Mutating a nanobody against a Flavobacteriales GAF domain-containing protein

Our target is a GAF domain-containing protein from Flavobacteriales, possibly just one domain of it: MSILKSIEKNREKHKKLCDDIRKSKIYFDWVGIYWMNYSNQTLELGVFSGTPTEHVSIPFGKGVCGQVALTGETLEIGNVKEEENYIACSLETQSEIVVPIYKNGKLIGQLDIDSHSKNPFKPEDHIFLENICRSIAESI

Our starting nanobody, numbered sequentially along the chain, is: QVQLVESGGGLVQAGGSLRLSCAASGFTISGAFSAWYRQAPGKEREWVAAIGRTEDLIKYADSVKGRFTISRDNAKNTVYLQMNSLKPEDTAVYYCYVLKGGRYWGQGTQVTVSA

Folding the sequences together gives this model.
């Protein structure tokens, strides 16, 4: 089964997962999954929980999500207002964490969490979100 | 103090070559993710090339693949962008970006490619 068909087959499961993640912490205000599109060098928004965003297609290198597409490593920004070239999903966003999703050593997507709080993310959040990303990869 | 200084920009004919340098001071560039971005007038800054913390992770924007080469010289604490087969559409201010604990940008160097 192709990765695209597997993503489509799992949309309801992944949507519920985004909702559950968002409810798990008071400071998780938006949760979404972006998928790598290597042909276009873009991140394409899949499912999400929270206010809809205009950032449905993000070029590699742009914003926090686009930087994770290049580094392949988790990036946390505790105060986005200190970032001159930051793109935000909403005016209320104060912080963001983006966690890569790897399947068989290949970066296939990322989990994106926005918060309306400054510096809200804890070390245990990293572990929690990394475990979720491994589970997402296994589901594909 | 952490500083990134780009150099090597200038005016060049289409089909020509330039080598950009990004010299780091105040920290060691070895093991640091590095990238080149560019910004044409009236356009958003866009990613061009990246070299990972390890040198085996190198990525290019499709618009420059086969023409541009990113490299890092740890002994000189410098990241390079070799630009070959330049086109007028490559005209932009080129910025060095380094991620190591923090996020650091250089001031940029102008590249102008005449037809």
């Amino acid at each position: 089964m192709s990765i695209l068909k597997s993503i489509e087959k799992n949309r309801e499961k992944h949507k519920k997962l985004c909702d559950d993640i968002r409810k798990s912490k008071i400071y998780f205000d938006w949760v979404g999954i972006y998928w790598m599109n290597y042909s276009n060098q873009t991140l394409e928004l899949g499912v999400f929980s929270g206010t809809p965003t205009e950032h449905v297609s993000i070029p590699f290198g742009k914003g926090v999500c686009g930087q994770v597409a290049l580094t392949g490593e988790t990036l946390e920004i505790g105060n986005v207002k200190e970032e001159e070239n930051y793109i935000a999903c909403s005016l209320e966003t104060q912080s963001e964490i983006v966690v890569p999703i790897y399947k068989n050593g290949k970066l296939i997507g990322q989990l994106d969490i926005d918060s309306h709080s400054k510096n809200p993310f804890k070390p245990e959040d990293h572990i929690f979100l990394e475990n979720i990303c491994r589970s997402i990869a296994e589901s594909i | 103090q952490v500083q990134l200084v780009e150099s090597g920009g200038g005016l060049v004919q289409a089909g020509g070559s330039l080598r950009l340098s990004c010299a780091a001071s105040g920290f060691t560039i070895s093991g640091a993710f590095s990238a080149w971005y560019r910004q044409a007038p009236g356009k958003e800054r866009e990613w061009v090339a990246a070299i990972g913390r390890t040198e085996d992770l190198i990525k290019y924007a499709d618009s420059v693949k086969g023409r541009f080469t990113i490299s890092r010289d740890n002994a000189k604490n410098t990241v390079y962008l070799q630009m070959n087969s330049l086109k007028p559409e490559d005209t932009a201010v080129y910025y060095c970006y380094v991620l190591k604990g923090g996020r650091y940008w250089g001031q940029g160097t102008q590249v102008t490619v005449s037809a």

All structures and binding effects here are model predictions, and experiments might show something different.

We begin with F33Y+L57Y. In the binder's CDR1, F33 rests against L70 and T71 on a target helix, and L57 in CDR2 grazes the same pair. The mutations yield a binder predicted to grip far less firmly than the starting design, which remains our template, the best design so far. The model cannot place this variant reliably. Two tyrosines may crowd the helix, though we cannot blame either alone.

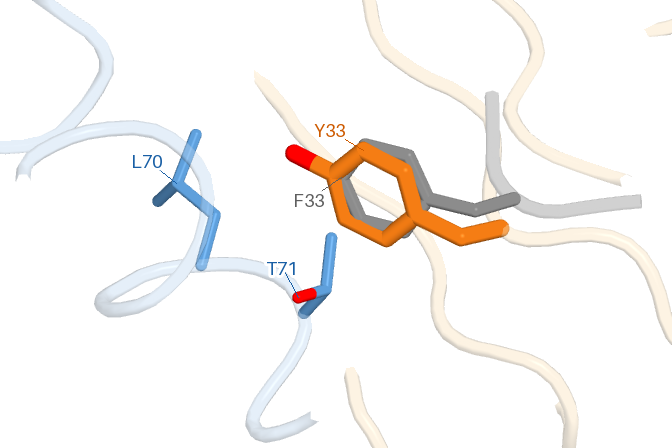
F33Y beside target L70 and T71, with the old side chain gray, the new one orange and target residues blue. In every panel, a dashed line is a polar contact in that particular model; the text goes by what most predictions agree on, which may be fewer bonds.

Next is S34M+L57N. S34, in CDR1, has no lasting contact with the target, while L57 brushes target L70 and T71. The model says the pair strengthens the interface, so it becomes the template. M34 stays out of contact, N57 still only brushes the helix, and binder K59 loses its hydrogen bond to the backbone of target A69. These contacts do not explain the gain.

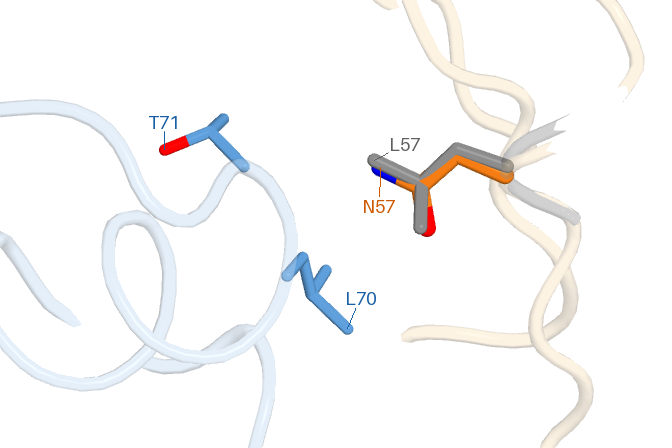
L57N beside target L70 and T71.

T54G removes a CDR2 side chain that has no steady hold on the target. The predicted affinity roughly equals that of the template, which we keep. The glycine makes no steady contact either, so the threonine seems dispensable in this setting.

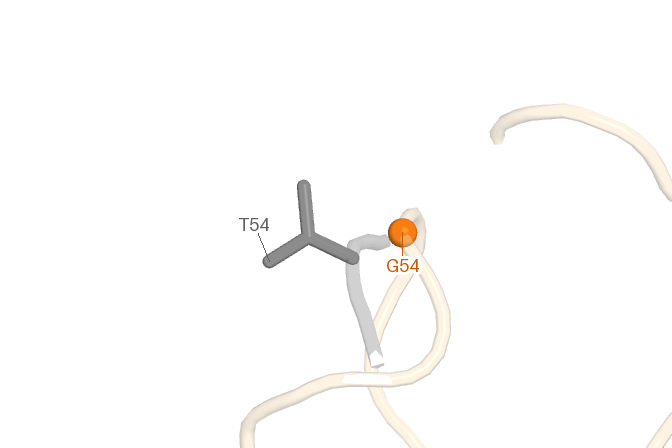
T54G, with no target residue near enough to draw.

Now take Y97S in CDR3. The tyrosine lies against Q67 on the target helix and hydrogen-bonds to it. The mutation yields a binder expected to hold the target much less firmly than the template does, with no dependable docking position. Serine keeps a hydroxyl, but probably lacks the reach and packing surface of tyrosine.

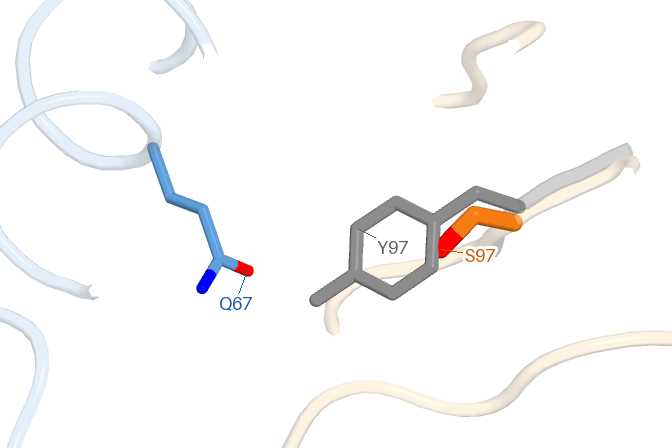
Y97S beside target Q67.

G31S+F33D changes CDR1 in two places: G31, which has no stable target contact, and F33, which covers target L70 and T71. The model says this greatly weakens the interface, and it leaves the binding geometry uncertain. One mutation restricts a flexible backbone and the other replaces a ring with a charge, and this variant cannot separate their effects.

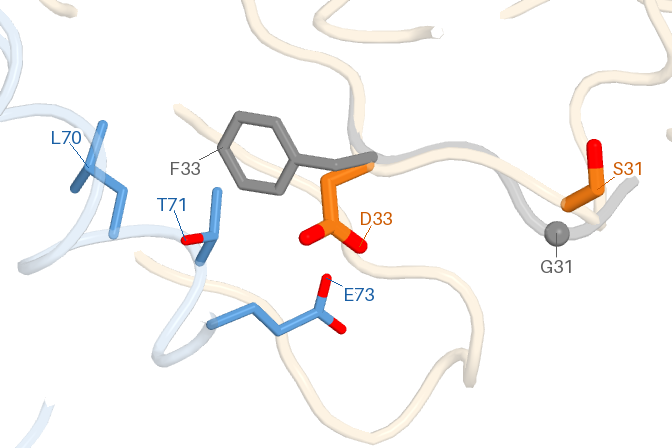
G31S+F33D overlaid on the template's pose, with target L70, T71 and E73.

F33E+M34S replaces that same ring on target L70 and T71 and returns the noncontacting M34 to serine. The computed affinity trails the template's by a wide margin, and no convincing complex forms. A long acidic side chain may sit badly near target E73, but losing the methionine could matter too.

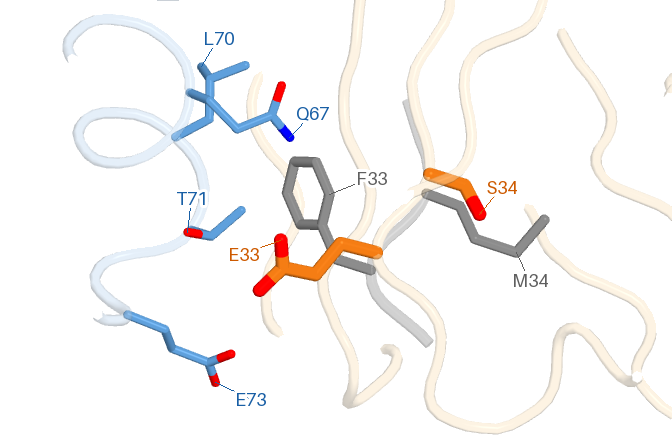
F33E+M34S with target Q67, L70, T71 and E73.

What about F33D by itself, again giving up the ring on target L70 and T71? It yields a binder predicted to grip more firmly than the template, and we carry it forward. Locally this is surprising, because D33 sits near the like charge of target E73. Elsewhere, binder R45 loses a salt bridge to target E84, and binder R53 stops packing against E73. But in CDR3, L99 now packs against target Q67 and L70, and K100 forms a salt bridge with E73. Perhaps the shorter side chain lets CDR3 settle onto the target. That would be a fragile benefit, since it did not appear alongside G31S.

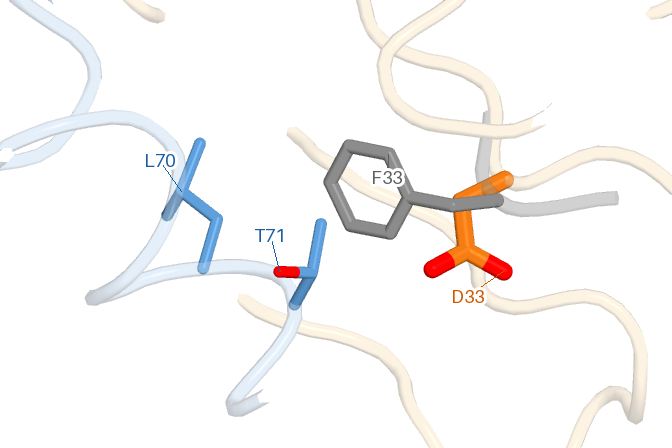
F33D beside target L70 and T71.

G31S+T54G alters a CDR1 and a CDR2 position, neither in steady contact with the target. The model says the interface is much weaker than the template's, and offers no trustworthy placement. Contacts cannot account for this. T54G was neutral on an earlier template, which casts some suspicion on G31S, but the combination may be what disturbs the loops.

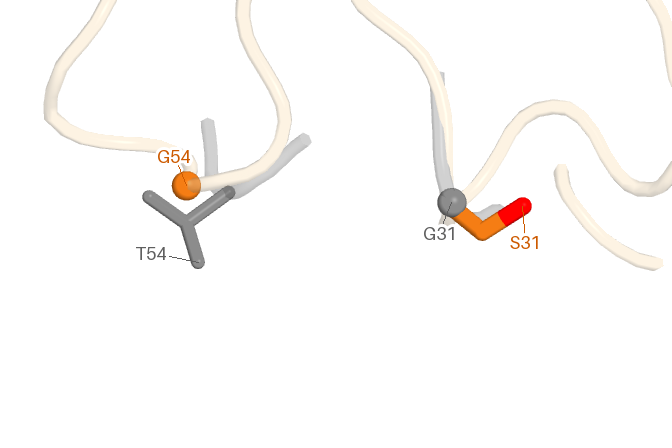
G31S+T54G overlaid on the template's pose, with no target residue in drawing range.

I29V trims one carbon from a CDR1 residue that does not regularly touch the target. The predicted affinity falls far short of the template's, and the variant has no well-defined place on the target. There is no direct contact to lose, so my guess is that the isoleucine supports the loop from within.

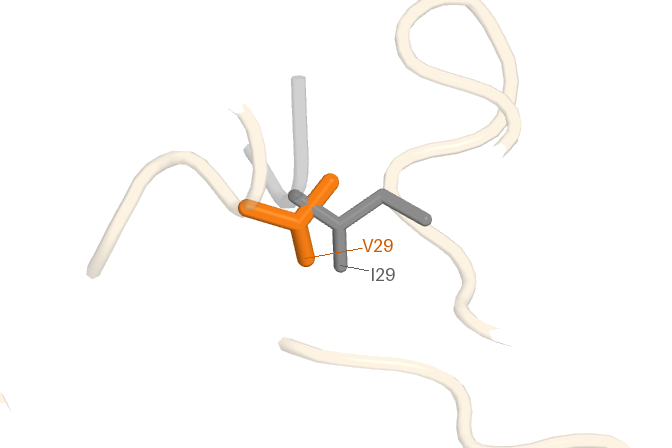
I29V, with no target residue close enough to show.

In G31T+D33F, the binder gives up the noncontacting G31 and the aspartate near target E73. This yields a binder modelled to grip far less firmly than the template. T31 makes no steady contact, and F33 returns to target L70 and T71. Meanwhile, binder L99 loses its packing on target Q67 and L70, and binder K100 loses its salt bridge to E73. The gains from F33D are undone, suggesting that the ring competes with CDR3, although T31 may add to the cost.

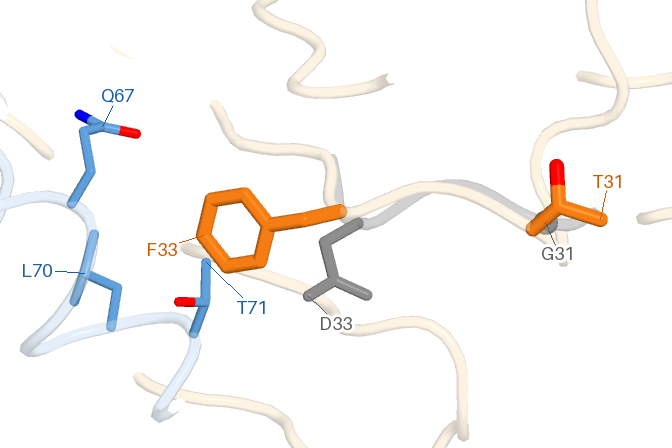
G31T+D33F with target Q67, L70 and T71.

D33N+R53F removes two charges around target E73: D33, which shares its charge, and R53 in CDR2, which forms a salt bridge with it. The model says this severely weakens the interface, and it cannot settle on a bound arrangement. Asparagine should relieve repulsion, but phenylalanine cannot replace the salt bridge, which is one plausible cause.

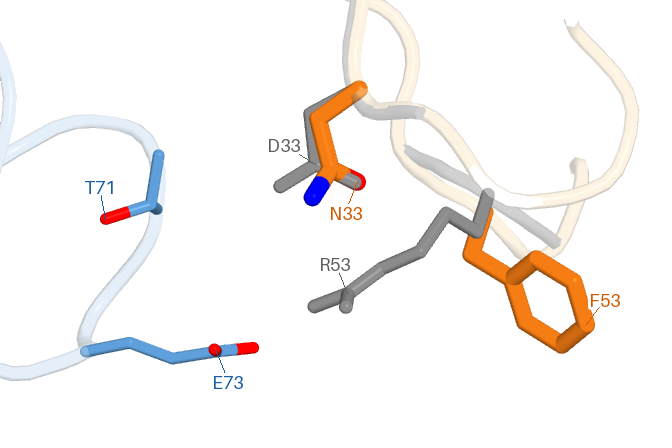
D33N+R53F overlaid on the template's pose, with target T71 and E73.

Y97M returns us to the tyrosine that packs and hydrogen-bonds with target Q67. The expected affinity lies far below the template's, with no reliable docking. Methionine offers hydrophobic bulk and serine offered a hydroxyl, yet neither suffices. The site probably favors a ring that holds a polar group at the right distance.

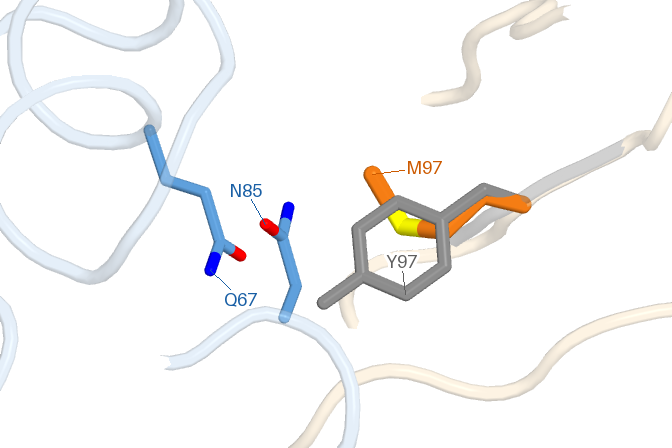
Y97M overlaid on the template's pose, with target Q67 and N85.

D33N+L99Y changes the aspartate near target E73 together with the CDR3 leucine nestled against target Q67, L70 and T71. It yields a binder predicted to grip much more weakly than the template, in a position the model cannot pin down. Tyrosine may fit poorly where leucine sits, but D33N has not been tested alone and could share the blame.

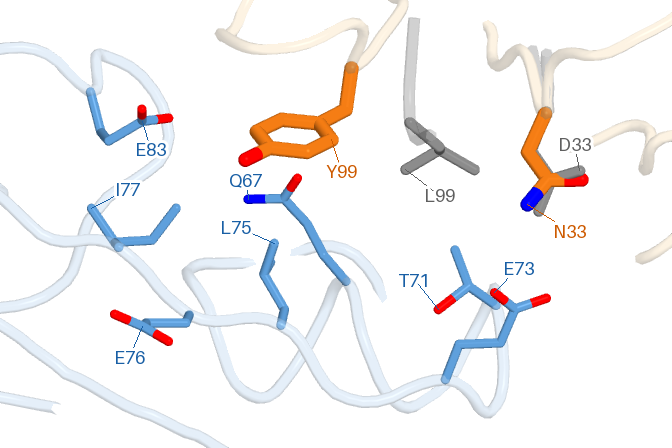
D33N+L99Y overlaid on the template's pose, with target residues including Q67, T71, E73 and L75.

D33S+L99P revisits those positions, one beside target E73 and the other on Q67, L70 and T71. The model says it weakens the interface substantially. S33 packs against target T71, while P99 only skims Q67, T71 and L75. Proline has less reach than leucine and constrains the backbone, so poorer CDR3 packing is a likely contributor.

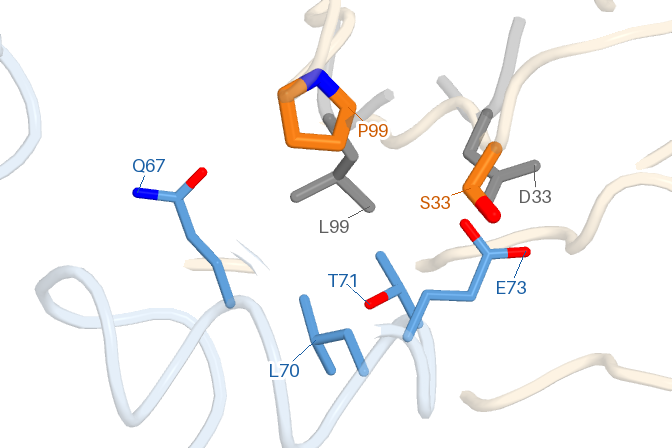
D33S+L99P with target Q67, L70, T71 and E73.

Y97W+R103Y changes two CDR3 residues. Y97 engages target Q67, while R103 lies against target I77 and E83 and forms a salt bridge with the latter. The computed affinity trails far behind the template's, and no credible complex emerges. Tryptophan is larger and lacks the hydroxyl, and tyrosine brings no positive charge to an acidic loop. Either could be responsible.

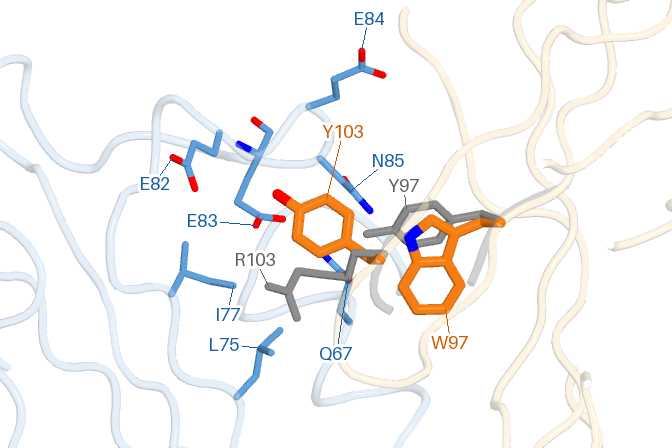
Y97W+R103Y overlaid on the template's pose, with target residues including Q67, I77, E82, E83 and E84.

G31S+G101R replaces a glycine in CDR1 and another in CDR3, neither in sustained contact with the target. It yields a binder predicted to grip more firmly, and this becomes the template. The new side chains make no steady contacts themselves. However, binder K100 gains packing on target T71 and a hydrogen bond to the backbone of T74, and binder R103 now packs against target E82. The pair may reshape CDR3, and the added positive charge may suit this acidic surface. G31S also appeared in much poorer variants, so its effect seems to depend on context, and we cannot credit either mutation alone.

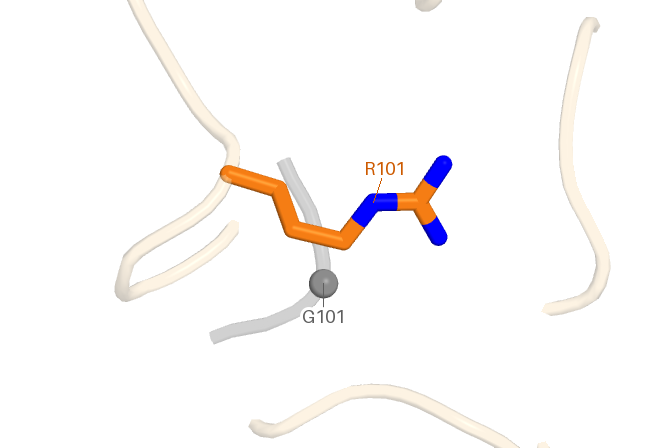
G101R with the earlier binder overlaid on the variant's pose, and no target residue near enough to draw.

Consider D33T+K59F. D33 now touches target T71 and is still near E73. K59, in CDR2, lies along target L70 and hydrogen-bonds to its backbone. The model says the pair weakens the interface, so the template stays. T33 keeps the T71 contact, but F59 hardly reaches L70 and cannot donate the hydrogen bond. Binder Y104 gains packing on target E82, while binder K100 loses its packing on T71. The missing lysine contacts may explain part of the drop.

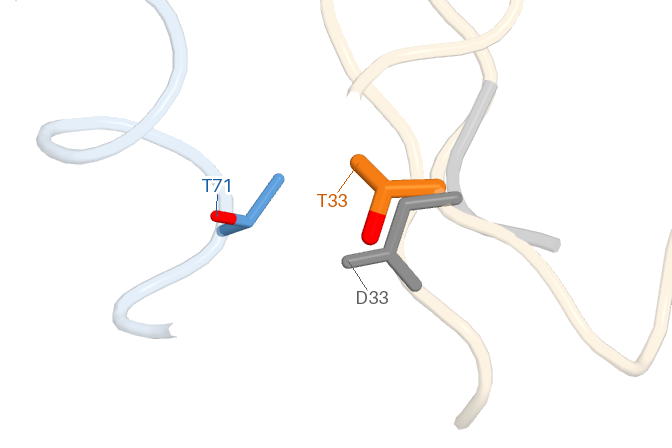
D33T beside target T71.

A50R+K59Y changes two CDR2 residues at target L70: A50, which just grazes it, and K59, which packs against it and bonds to its backbone. The predicted affinity is far lower than the template's, and the bound position is uncertain. Arginine may overfill the space around alanine, and a ring may again be a poor substitute for lysine.

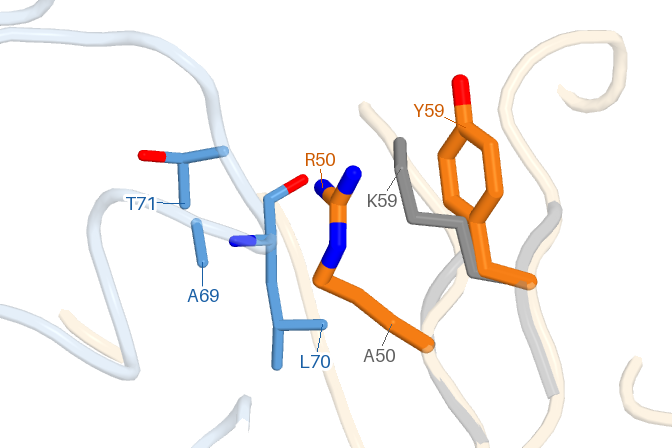
A50R+K59Y overlaid on the template's pose, with target A69, L70 and T71.

The best design overall carries G31S+F33D+S34M+L57N+G101R. It is predicted to bind far better than the starting nanobody, with a confidently modelled interface, and its sequence is: QVQLVESGGGLVQAGGSLRLSCAASGFTISSADMAWYRQAPGKEREWVAAIGRTEDNIKYADSVKGRFTISRDNAKNTVYLQMNSLKPEDTAVYYCYVLKRGRYWGQGTQVTVSA

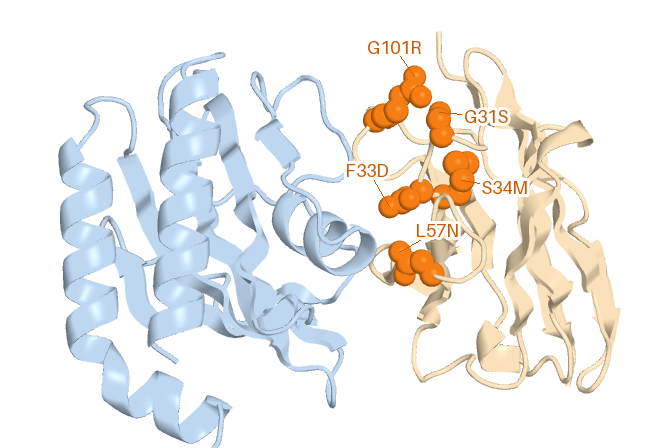
The final complex, with the target pale blue, the binder pale orange and the side chains that differ from the start as orange spheres.

So what does this target want from a binder? The predictions favor a snug hydrophobic fit on the target helix at Q67, L70 and T71, with positive charges toward the neighboring acidic loops. Binder L99 supplies the fit, and binder K59 holds target L70 through packing and a backbone hydrogen bond. Binder R53 and K100 pair with target E73, and binder R103 with target E83. Tyrosine is favored at binder position 97, where it ends up hydrogen-bonding to target E83 and packing against N85. At binder position 33, the short aspartate does best despite its charge, apparently by leaving room for CDR3.

The binder's framework contributes too, although these contacts were never tested by mutation. Its W47 covers target F60, G61 and L70, its Y37 hydrogen-bonds to target G61 and N85, and its E44 pairs with target K62. The backbones of binder Y60 and D62 bond to target Q41, while binder Y104 and W105 rest against target E84.

The predictions argue against replacing the binder's Y97 or shortening its I29. More tentatively, since these mutations came in pairs, they disfavor a ring at binder position 33, arginine at 50, tyrosine or proline at 99, and aromatics in place of R53, K59 or R103. And because residues that make no steady contact can shift the predicted affinity either way, each combination needs to be judged on the template it will join.